Q: The target is an HTH tetR-type domain-containing protein from Actinomycetes: MTKLVDRPSERGDRRRADLVDAGLALLAESGWPAVTSRLVATRAGANVGLVHYHFGGMPRLRVEIARRATDLLIRPVVDELVGCPDTGAAVDLIRAAAGRPGDDRAARLTVEITAAAIREPEVGQVLREAFADARRRVADWLGDLRPHWTPARRAATATLLTAALDGLLLHRMLDPDLATDGAVATLAALLTAADD

The starting binder is a nanobody: QVQLVESGGGLVQAGGSLRLSCAASGFTIDDDTVRWYRQAPGKEREWVAAILPFWNIAYYADSVKGRFTISRDNAKNTVYLQMNSLKPEDTAVYYCNVVKVLPYGGSDDYWGQGTQVTVSA

Folding the sequences together gives this model.
């Protein structure tokens, strides 16, 4: 928590967070058309003027909603992956992630944030930064796990793993019966491959 | 006040089952990673299982895989650890850990005080 000279209070910080969380809930339930200043304020138990007061309007609030969604969708998975002590634990996490059943809430947030990221530069930047951070963290973890791999190999493997997991999740959202064990085993071979 | 309370521990014979509960008060855990850890006497605390938010990805340590199941009931603000086919090696104090994802890259960790599980031969 950072204090500033012309300071929002802890209560003001809480109201800002409440508005973002209300917007996130509306986005997950009903998509971007439901994310309006009126509905966000109502959901948060706030007057409509607070959106303008805290964010200057809906454009900034949408960026902050996207940032929060991105934090919740990506960071917990990356945190668990880079916390894995060995490749076996990592493979188990990847298998669990790839095998998840279609979930309307997570799937809707993913679709809505991706669509906005393609169309709106500021949302796009939020998502690009989150992916870049994820790739960096995974590459660093691979460096710890495989100290003889080159930086280039760590980076390429991190890119492939993150992209493949995203792709598998997309295919499973559309085809819940898709068998993923073989694909995960193939990915796991990349983690266990001998040094160059 | 923010609290995590584990319950459901006890004495059980090998091959038996227990269900542990981790109930949160003072905050909701819907959007949080929840983990179970255990610590046997004279040993370091070890990770057992985790369940992630939104995706509900659940994964397990090798020593418990196939025997333990982690699950989340958001209506009760509670996470469970179903422990089947218990072995004497599972004897430990079991701890619940909640990782709350904060805005702008931060996180807070919360721990319960633990619940004892004892598995007799």
């Amino acid at each position: 928590m950072t204090k500033l000279v012309d300071r929002p209070s802890e209560r003001g910080d809480r109201r800002r967070a409440d508005l973002v969380d209300a917007g996130l809930a509306l986005l997950a339930e009903s998509g971007w058309p439901a994310v309006t200043s009126r509905l966000v304020a109502t959901r948060a138990g706030a007057n409509v003027g607070l959106v303008h007061y805290h964010f200057g309007g809906m454009p900034r609030l949408r960026v902050e909603i996207a940032r929060r969604a991105t934090d919740l969708l990506i960071r917990p998975v990356v945190d668990e992956l880079v916390g894995c002590p060995d490749t076996g634990a990592a493979v188990d996490l990847i298998r669990a992630a790839a095998g998840r059943p279609g979930d309307d809430r997570a799937a809707r947030l993913t679709v809505e944030i991706t669509a906005a990221a393609i169309r709106e530069p500021e949302v796009g930047q939020v998502l690009r930064e989150a992916f870049a951070d994820a790739r960096r963290r995974v590459a660093d973890w691979l460096g710890d796990l495989r100290p003889h791999w080159t930086p280039a190999r760590r980076a390429a493997t991190a890119t492939l793993l993150t992209a493949a997991l995203d792709g598998l999740l997309l295919h499973r959202m559309l085809d819940p019966d898709l068998a993923t064990d073989g694909a995960v085993a193939t990915l796991a071979a990349l983690l266990t491959a001998a040094d160059d | 006040q923010v609290q995590l309370v584990e319950s459901g521990g006890g004495l059980v014979q090998a091959g038996g089952s227990l269900r542990l509960s981790c109930a949160a008060s003072g905050f909701t855990i819907d959007d949080d990673t929840v983990r179970w850890y255990r610590q046997a006497p004279g040993k370091e605390r070890e990770w057992v299982a985790a369940i992630l938010p939104f995706w509900n990805i659940a994964y397990y340590a090798d020593s418990v895989k196939g025997r333990f199941t982690i699950s989340r009931d958001n209506a009760k603000n509670t996470v469970y650890l179903q422990m089947n086919s218990l072995k004497p090696e599972d004897t430990a104090v079991y701890y619940c850990n909640v990782v709350k994802v904060l805005p702008y890259g931060g996180s807070d960790d919360y721990w319960g005080q633990g619940t004892q599980v004892t598995v007799s031969a």

A: All structures and binding outcomes here are computed predictions, not measurements.

Q: Numbering each chain sequentially, the first mutant has L to V at position 52, in the binder's CDR2 loop. The leucine rests against target P76, V77 and E80. Would this outcompete the starting design?

A: No, plausibly it would lose badly. No reliable pose emerges. Valine may be too short to reach that patch, and the starting design remains the incumbent.

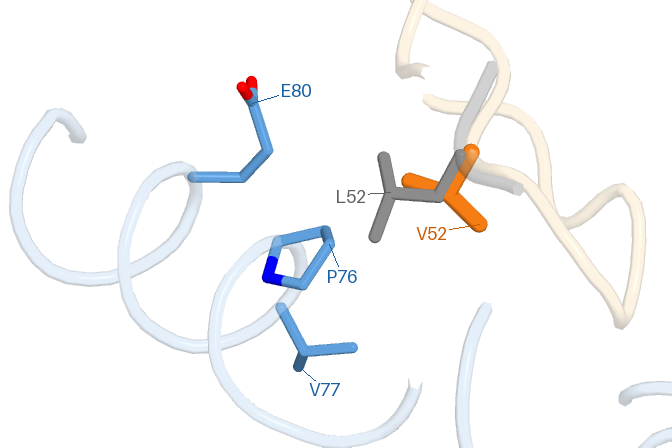
L to V at position 52, overlaid on the earlier pose, with the old side chain gray, the new orange, and target P76, V77 and E80 blue. In every panel, a dashed line is a polar contact in that particular model; the description keeps to bonds found in a majority of the models.

Q: In CDR3, V101 touches target L72 and its backbone hydrogen-bonds to R68, while L102's backbone bonds to target R75. Do V to I at position 101 and L to F at position 102 cost any binding?

A: No, predicted binding holds about level, and the incumbent stays. I101 keeps its bond and lies against target R75 and P76, while F102 only grazes R68. Gains and losses may cancel.

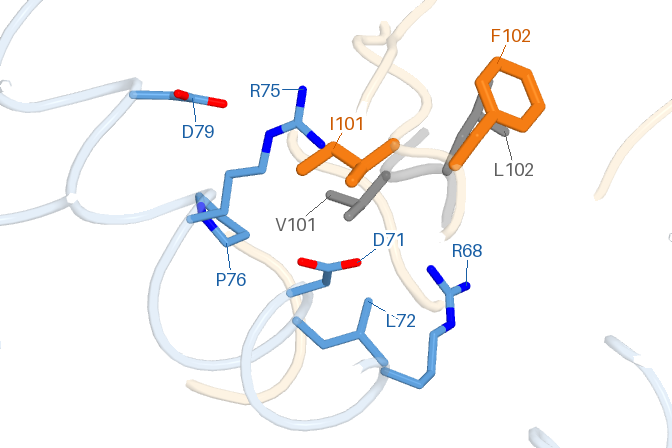
The substitutions at positions 101 and 102, with target R68, L72, R75 and P76.

Q: In CDR2, W55 bonds to target L73's backbone and contacts L73, R100 and A106. Binder A58 grazes target A96, and Y59 bonds to target E80 and touches L93. Is binding impaired by W to V at position 55, A to W at 58 and Y to W at 59?

A: Yes, severely, in the prediction. The binder finds no convincing placement. Losing W55's broad ring could matter, but the substitutions cannot be separated.

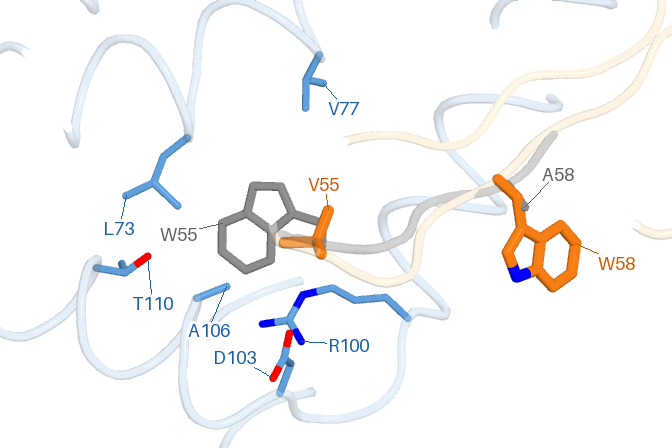
The substitutions at positions 55 and 58, overlaid near target L73, R100 and A106.

Q: D31 in CDR1 touches target L72 and forms a salt bridge with R105. Hypothetically, would D to E at position 31, with L to Y at 52 on the target's P76 patch, make binding worse or better?

A: Much worse, by prediction, with no dependable pose. Glutamate keeps the charge, so tyrosine's bulk is a plausible but unproven cause.

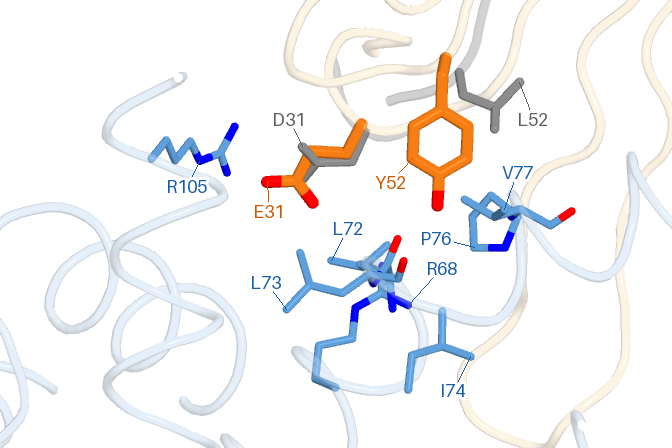
The substitutions at positions 31 and 52, overlaid near target L72, P76, V77 and R105.

Q: F54 in CDR2 nestles among target L72, L73, R105 and L109. Does F to K at position 54 tighten or loosen the modelled complex?

A: It loosens it greatly, leaving the pose uncertain. Lysine probably suits this site poorly, removing a ring from among leucines and bringing positive charge near an arginine.

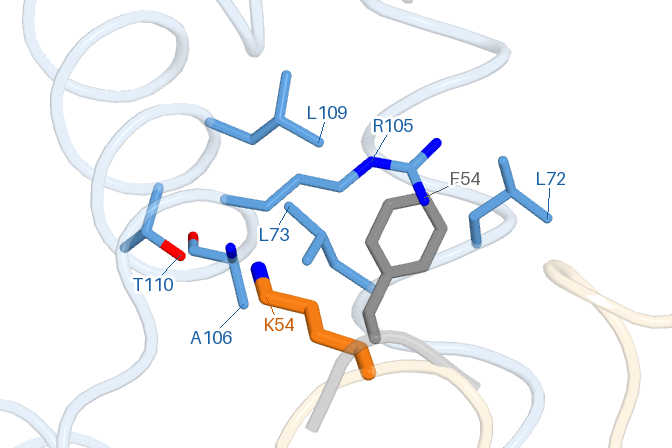
F to K at position 54, overlaid near target L72, L73, R105 and L109.

Q: Take D to V at position 31, Y to F at 59 and L to E at 102. The old residues make polar contacts with target R105, E80 and R75, respectively. Is binding worse or better?

A: Predicted binding is worse. No trustworthy pose shows why, though valine cannot form a salt bridge and phenylalanine lacks tyrosine's hydroxyl.

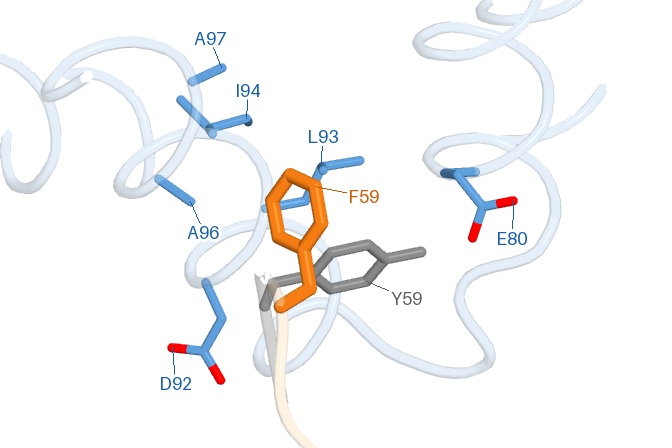
Y to F at position 59, overlaid near target E80 and L93.

Q: What about Y to H at position 59 alone, replacing the tyrosine that bonds to target E80 and leans on L93? Would this mutant outcompete the incumbent?

A: Yes, plausibly it would, and it becomes the incumbent. H59 keeps the L93 contact without the hydrogen bond, and framework K65 now presses against target D92. The smaller ring may seat more easily, though the contacts don't fully explain the gain.

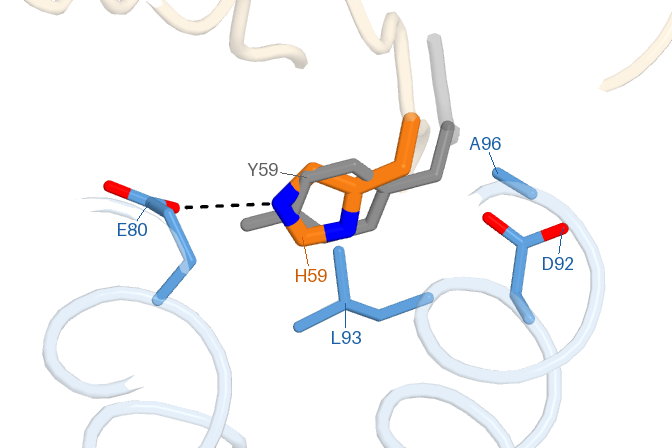
Y to H at position 59, with target E80, D92 and L93.

Q: Binder R35, in CDR1, forms a salt bridge with target E80, L52 covers the P76 patch, and Y104 in CDR3 touches target R67. Do R to L at position 35, L to Y at 52 and Y to H at 104 cost anything?

A: Yes, much of the predicted binding is lost, and no clear pose remains. A missing charge pair and crowding at position 52 could both contribute.

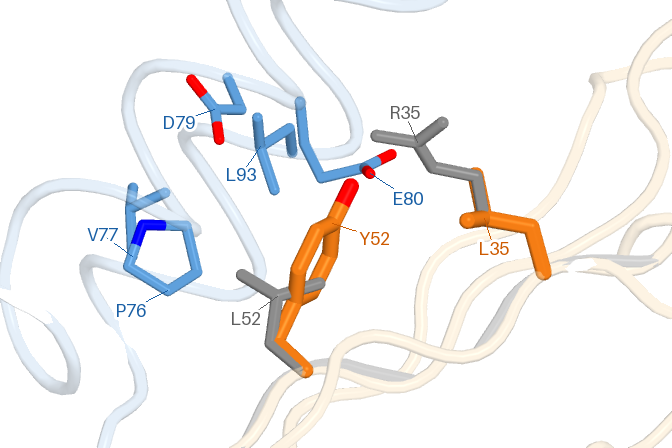
The substitutions at positions 35 and 52, overlaid near target P76, V77 and E80.

Q: Is binding impaired by L to R at position 52, where leucine meets target P76, V77 and E80?

A: Yes, it is predicted to be heavily impaired, with no settled placement. Arginine could in principle pair with E80, but its long, charged side chain probably fits poorly against proline and valine.

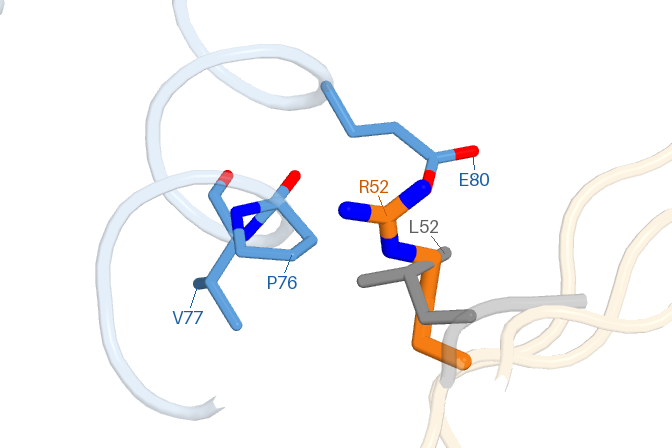
L to R at position 52, with target P76, V77 and E80.

Q: Binder R35 pairs with target E80, P53 sits on target P76, and W55 contacts target L73, R100, A106 and L169. Hypothetically, would R to N at position 35, P to N at 53 and W to E at 55 make binding worse or better?

A: Far worse, as computed. The pose is unresolved, perhaps because a salt bridge and nonpolar packing go together.

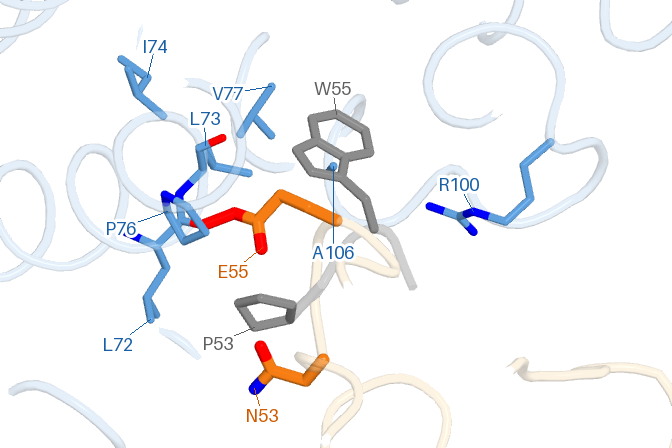
The substitutions at positions 53 and 55, with target L73, P76, R100 and A106.

Q: Binder H59 touches target L93, and L102's backbone bonds to target R75. Do H to Y at position 59 and L to D at 102 tighten or loosen the modelled complex?

A: They loosen it. Y59 regains its bond to target E80, D102 pairs with target R14, and Y104 meets target D13. However, binder V101 and G105 lose their backbone bonds to target R68 and R75, which may outweigh those additions.

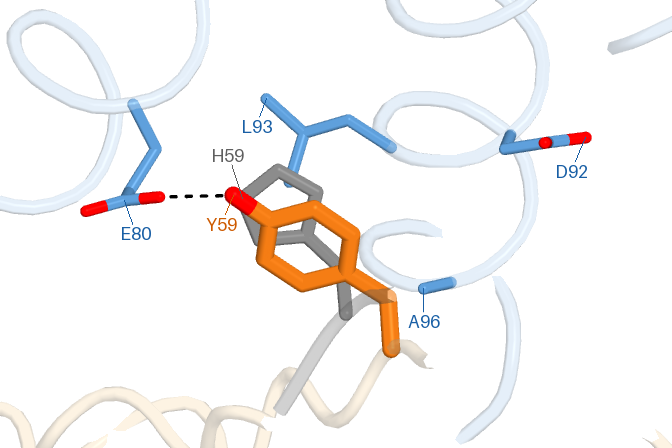
H to Y at position 59, with target E80, D92 and L93.

Q: Is binding worse or better with P to G at position 53 and H to Y at 59, replacing residues that touch target P76 and L93?

A: Much worse, in the model. Y59 bonds to target E80, but G53 makes no lasting contact, L52 leaves target P76, and G105 loses its bond to target R75. Glycine may make CDR2 too flexible, though tyrosine could share the blame.

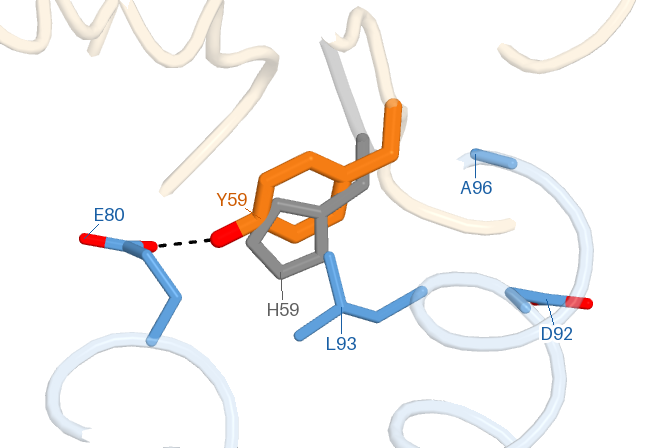
H to Y at position 59, with target E80, L93 and A96.

Q: Binder R35 pairs with target E80, P103 has no regular partner, and G105's backbone bonds to target R75. Would a mutant with R to H at position 35, P to S at 103 and G to W at 105 outcompete the incumbent?

A: No, plausibly it would lose by a wide margin. It has no credible pose. Histidine, shorter and mostly neutral, may not replace arginine, and tryptophan might distort CDR3.

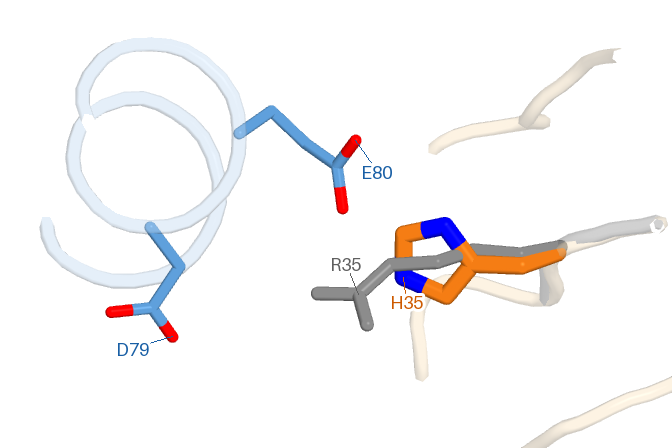
R to H at position 35, overlaid near target D79 and E80.

Q: Consider R to H at position 35, F to Y at 54 and W to E at 55. The arginine pairs with target E80, and both rings contact target L73 and A106. Does this cost any binding?

A: Yes, a large loss is predicted, without a definite pose. Adding polar groups to a largely nonpolar site may hurt, as may weakening the charge pair.

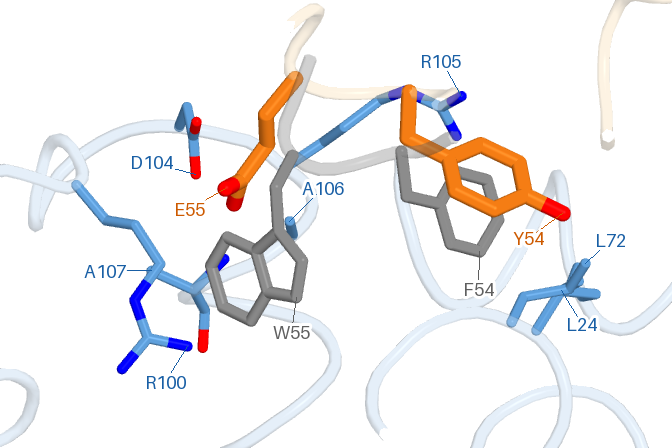
The substitutions at positions 54 and 55, overlaid near target L72, R100, R105 and A106.

Q: Binder D30 and P103 lack stable contacts, and D31 now only brushes target L72. Is binding impaired by D to E at position 30, D to Y at 31 and P to A at 103?

A: Not at all; predicted binding is enhanced, and all three carry forward. E30 forms a salt bridge with target R105, Y31 lies on target L24 and L72, and A103 meets target A17 and R68. Binder Y104 gains target D13, R16 and A17, although G105 loses its bond to R75. Longer reach in CDR1 and a less constrained CDR3 may both help.

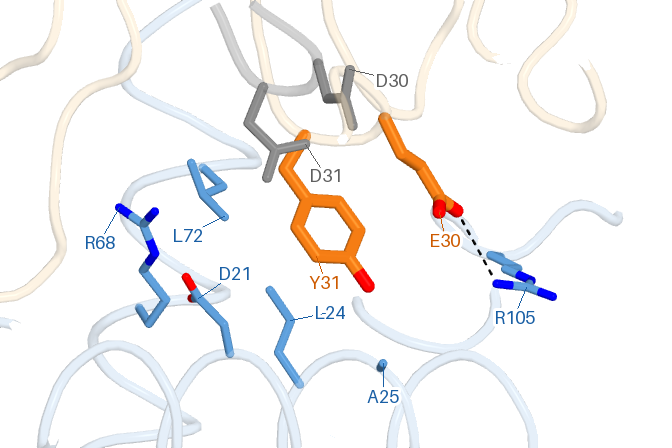
The substitutions at positions 30 and 31, with target L24, L72 and R105.

Q: Binder L52 contacts target P76, V77 and E80, and D108 in CDR3 forms salt bridges with target K3 and R14. Hypothetically, would L to I at position 52 and D to Y at 108 make binding worse or better?

A: Better, by prediction, making this the incumbent. I52 covers the same patch, while Y108 trades the salt bridges for contact with target T2 and L4. Isoleucine probably fits because it keeps leucine's size and nonpolar character, but either substitution could supply the gain.

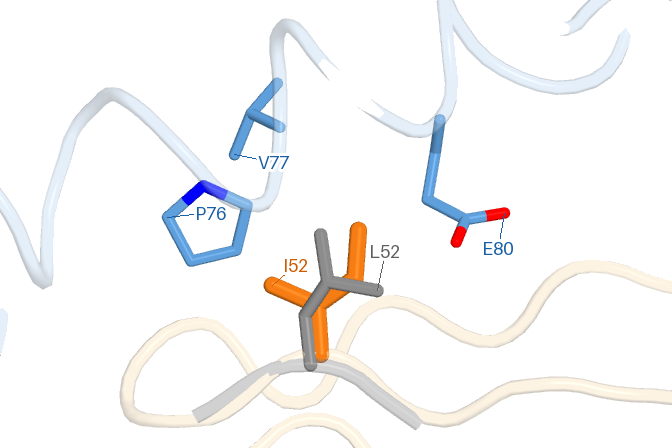
L to I at position 52, with target P76, V77 and E80.

Q: In this incumbent, H59 hydrogen-bonds to target E80 and touches L93. Does H to Y at position 59 tighten or loosen the modelled complex?

A: It loosens it sharply, so histidine stays. Y59 touches E80 and L93 without the bond, and the binder shifts, with Y104 reaching target F55 and A103 leaving target R68. The larger ring likely disturbs how the whole binder sits.

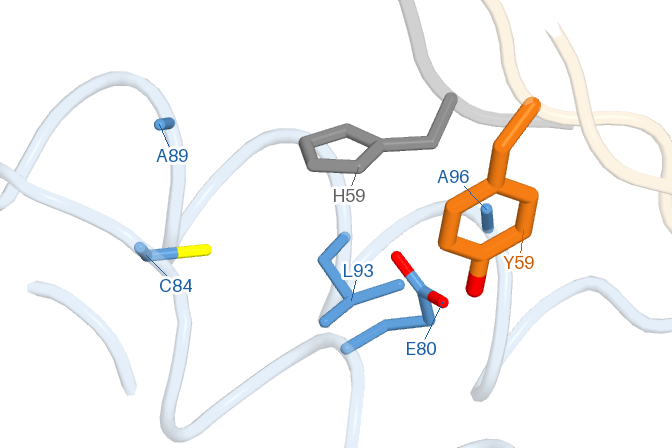
H to Y at position 59, with target E80, A89 and L93.

Q: Which design is best overall?

A: The one with D to E at position 30, D to Y at 31, L to I at 52, Y to H at 59, P to A at 103 and D to Y at 108. It is predicted to bind far better than the start, with moderate confidence in its interface: QVQLVESGGGLVQAGGSLRLSCAASGFTIEYDTVRWYRQAPGKEREWVAAIIPFWNIAHYADSVKGRFTISRDNAKNTVYLQMNSLKPEDTAVYYCNVVKVLAYGGSYDYWGQGTQVTVSA

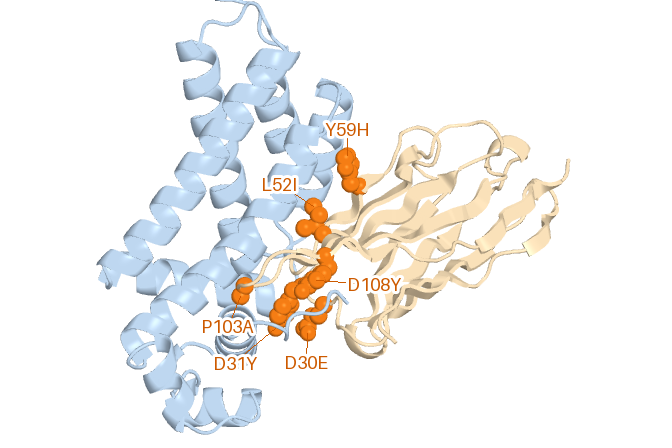
The final complex, target pale blue and binder pale orange, with side chains that differ from the start as orange spheres.

Q: What does this target want from a binder?

A: The predictions favor a nonpolar CDR2 core against the target's helices: leucine or isoleucine at 52 and proline at 53 over target P76, then phenylalanine at 54 and tryptophan at 55 around target L73 and A106. Beside target E80, they favor arginine at 35 and histidine over tyrosine at 59.

Around that core, the favored design has E30 reaching target R105, Y31 covering target leucines, and small A103 with aromatic Y104 and Y108 against the target's N-terminal region. Only positions 52, 54 and 59 are tested singly, so the other preferences are less certain.

The predictions argue against valine or arginine at 52, lysine at 54 and a return to tyrosine at 59. More tentatively, they disfavor tyrosine at 52 and replacing binder R35, P53 or W55.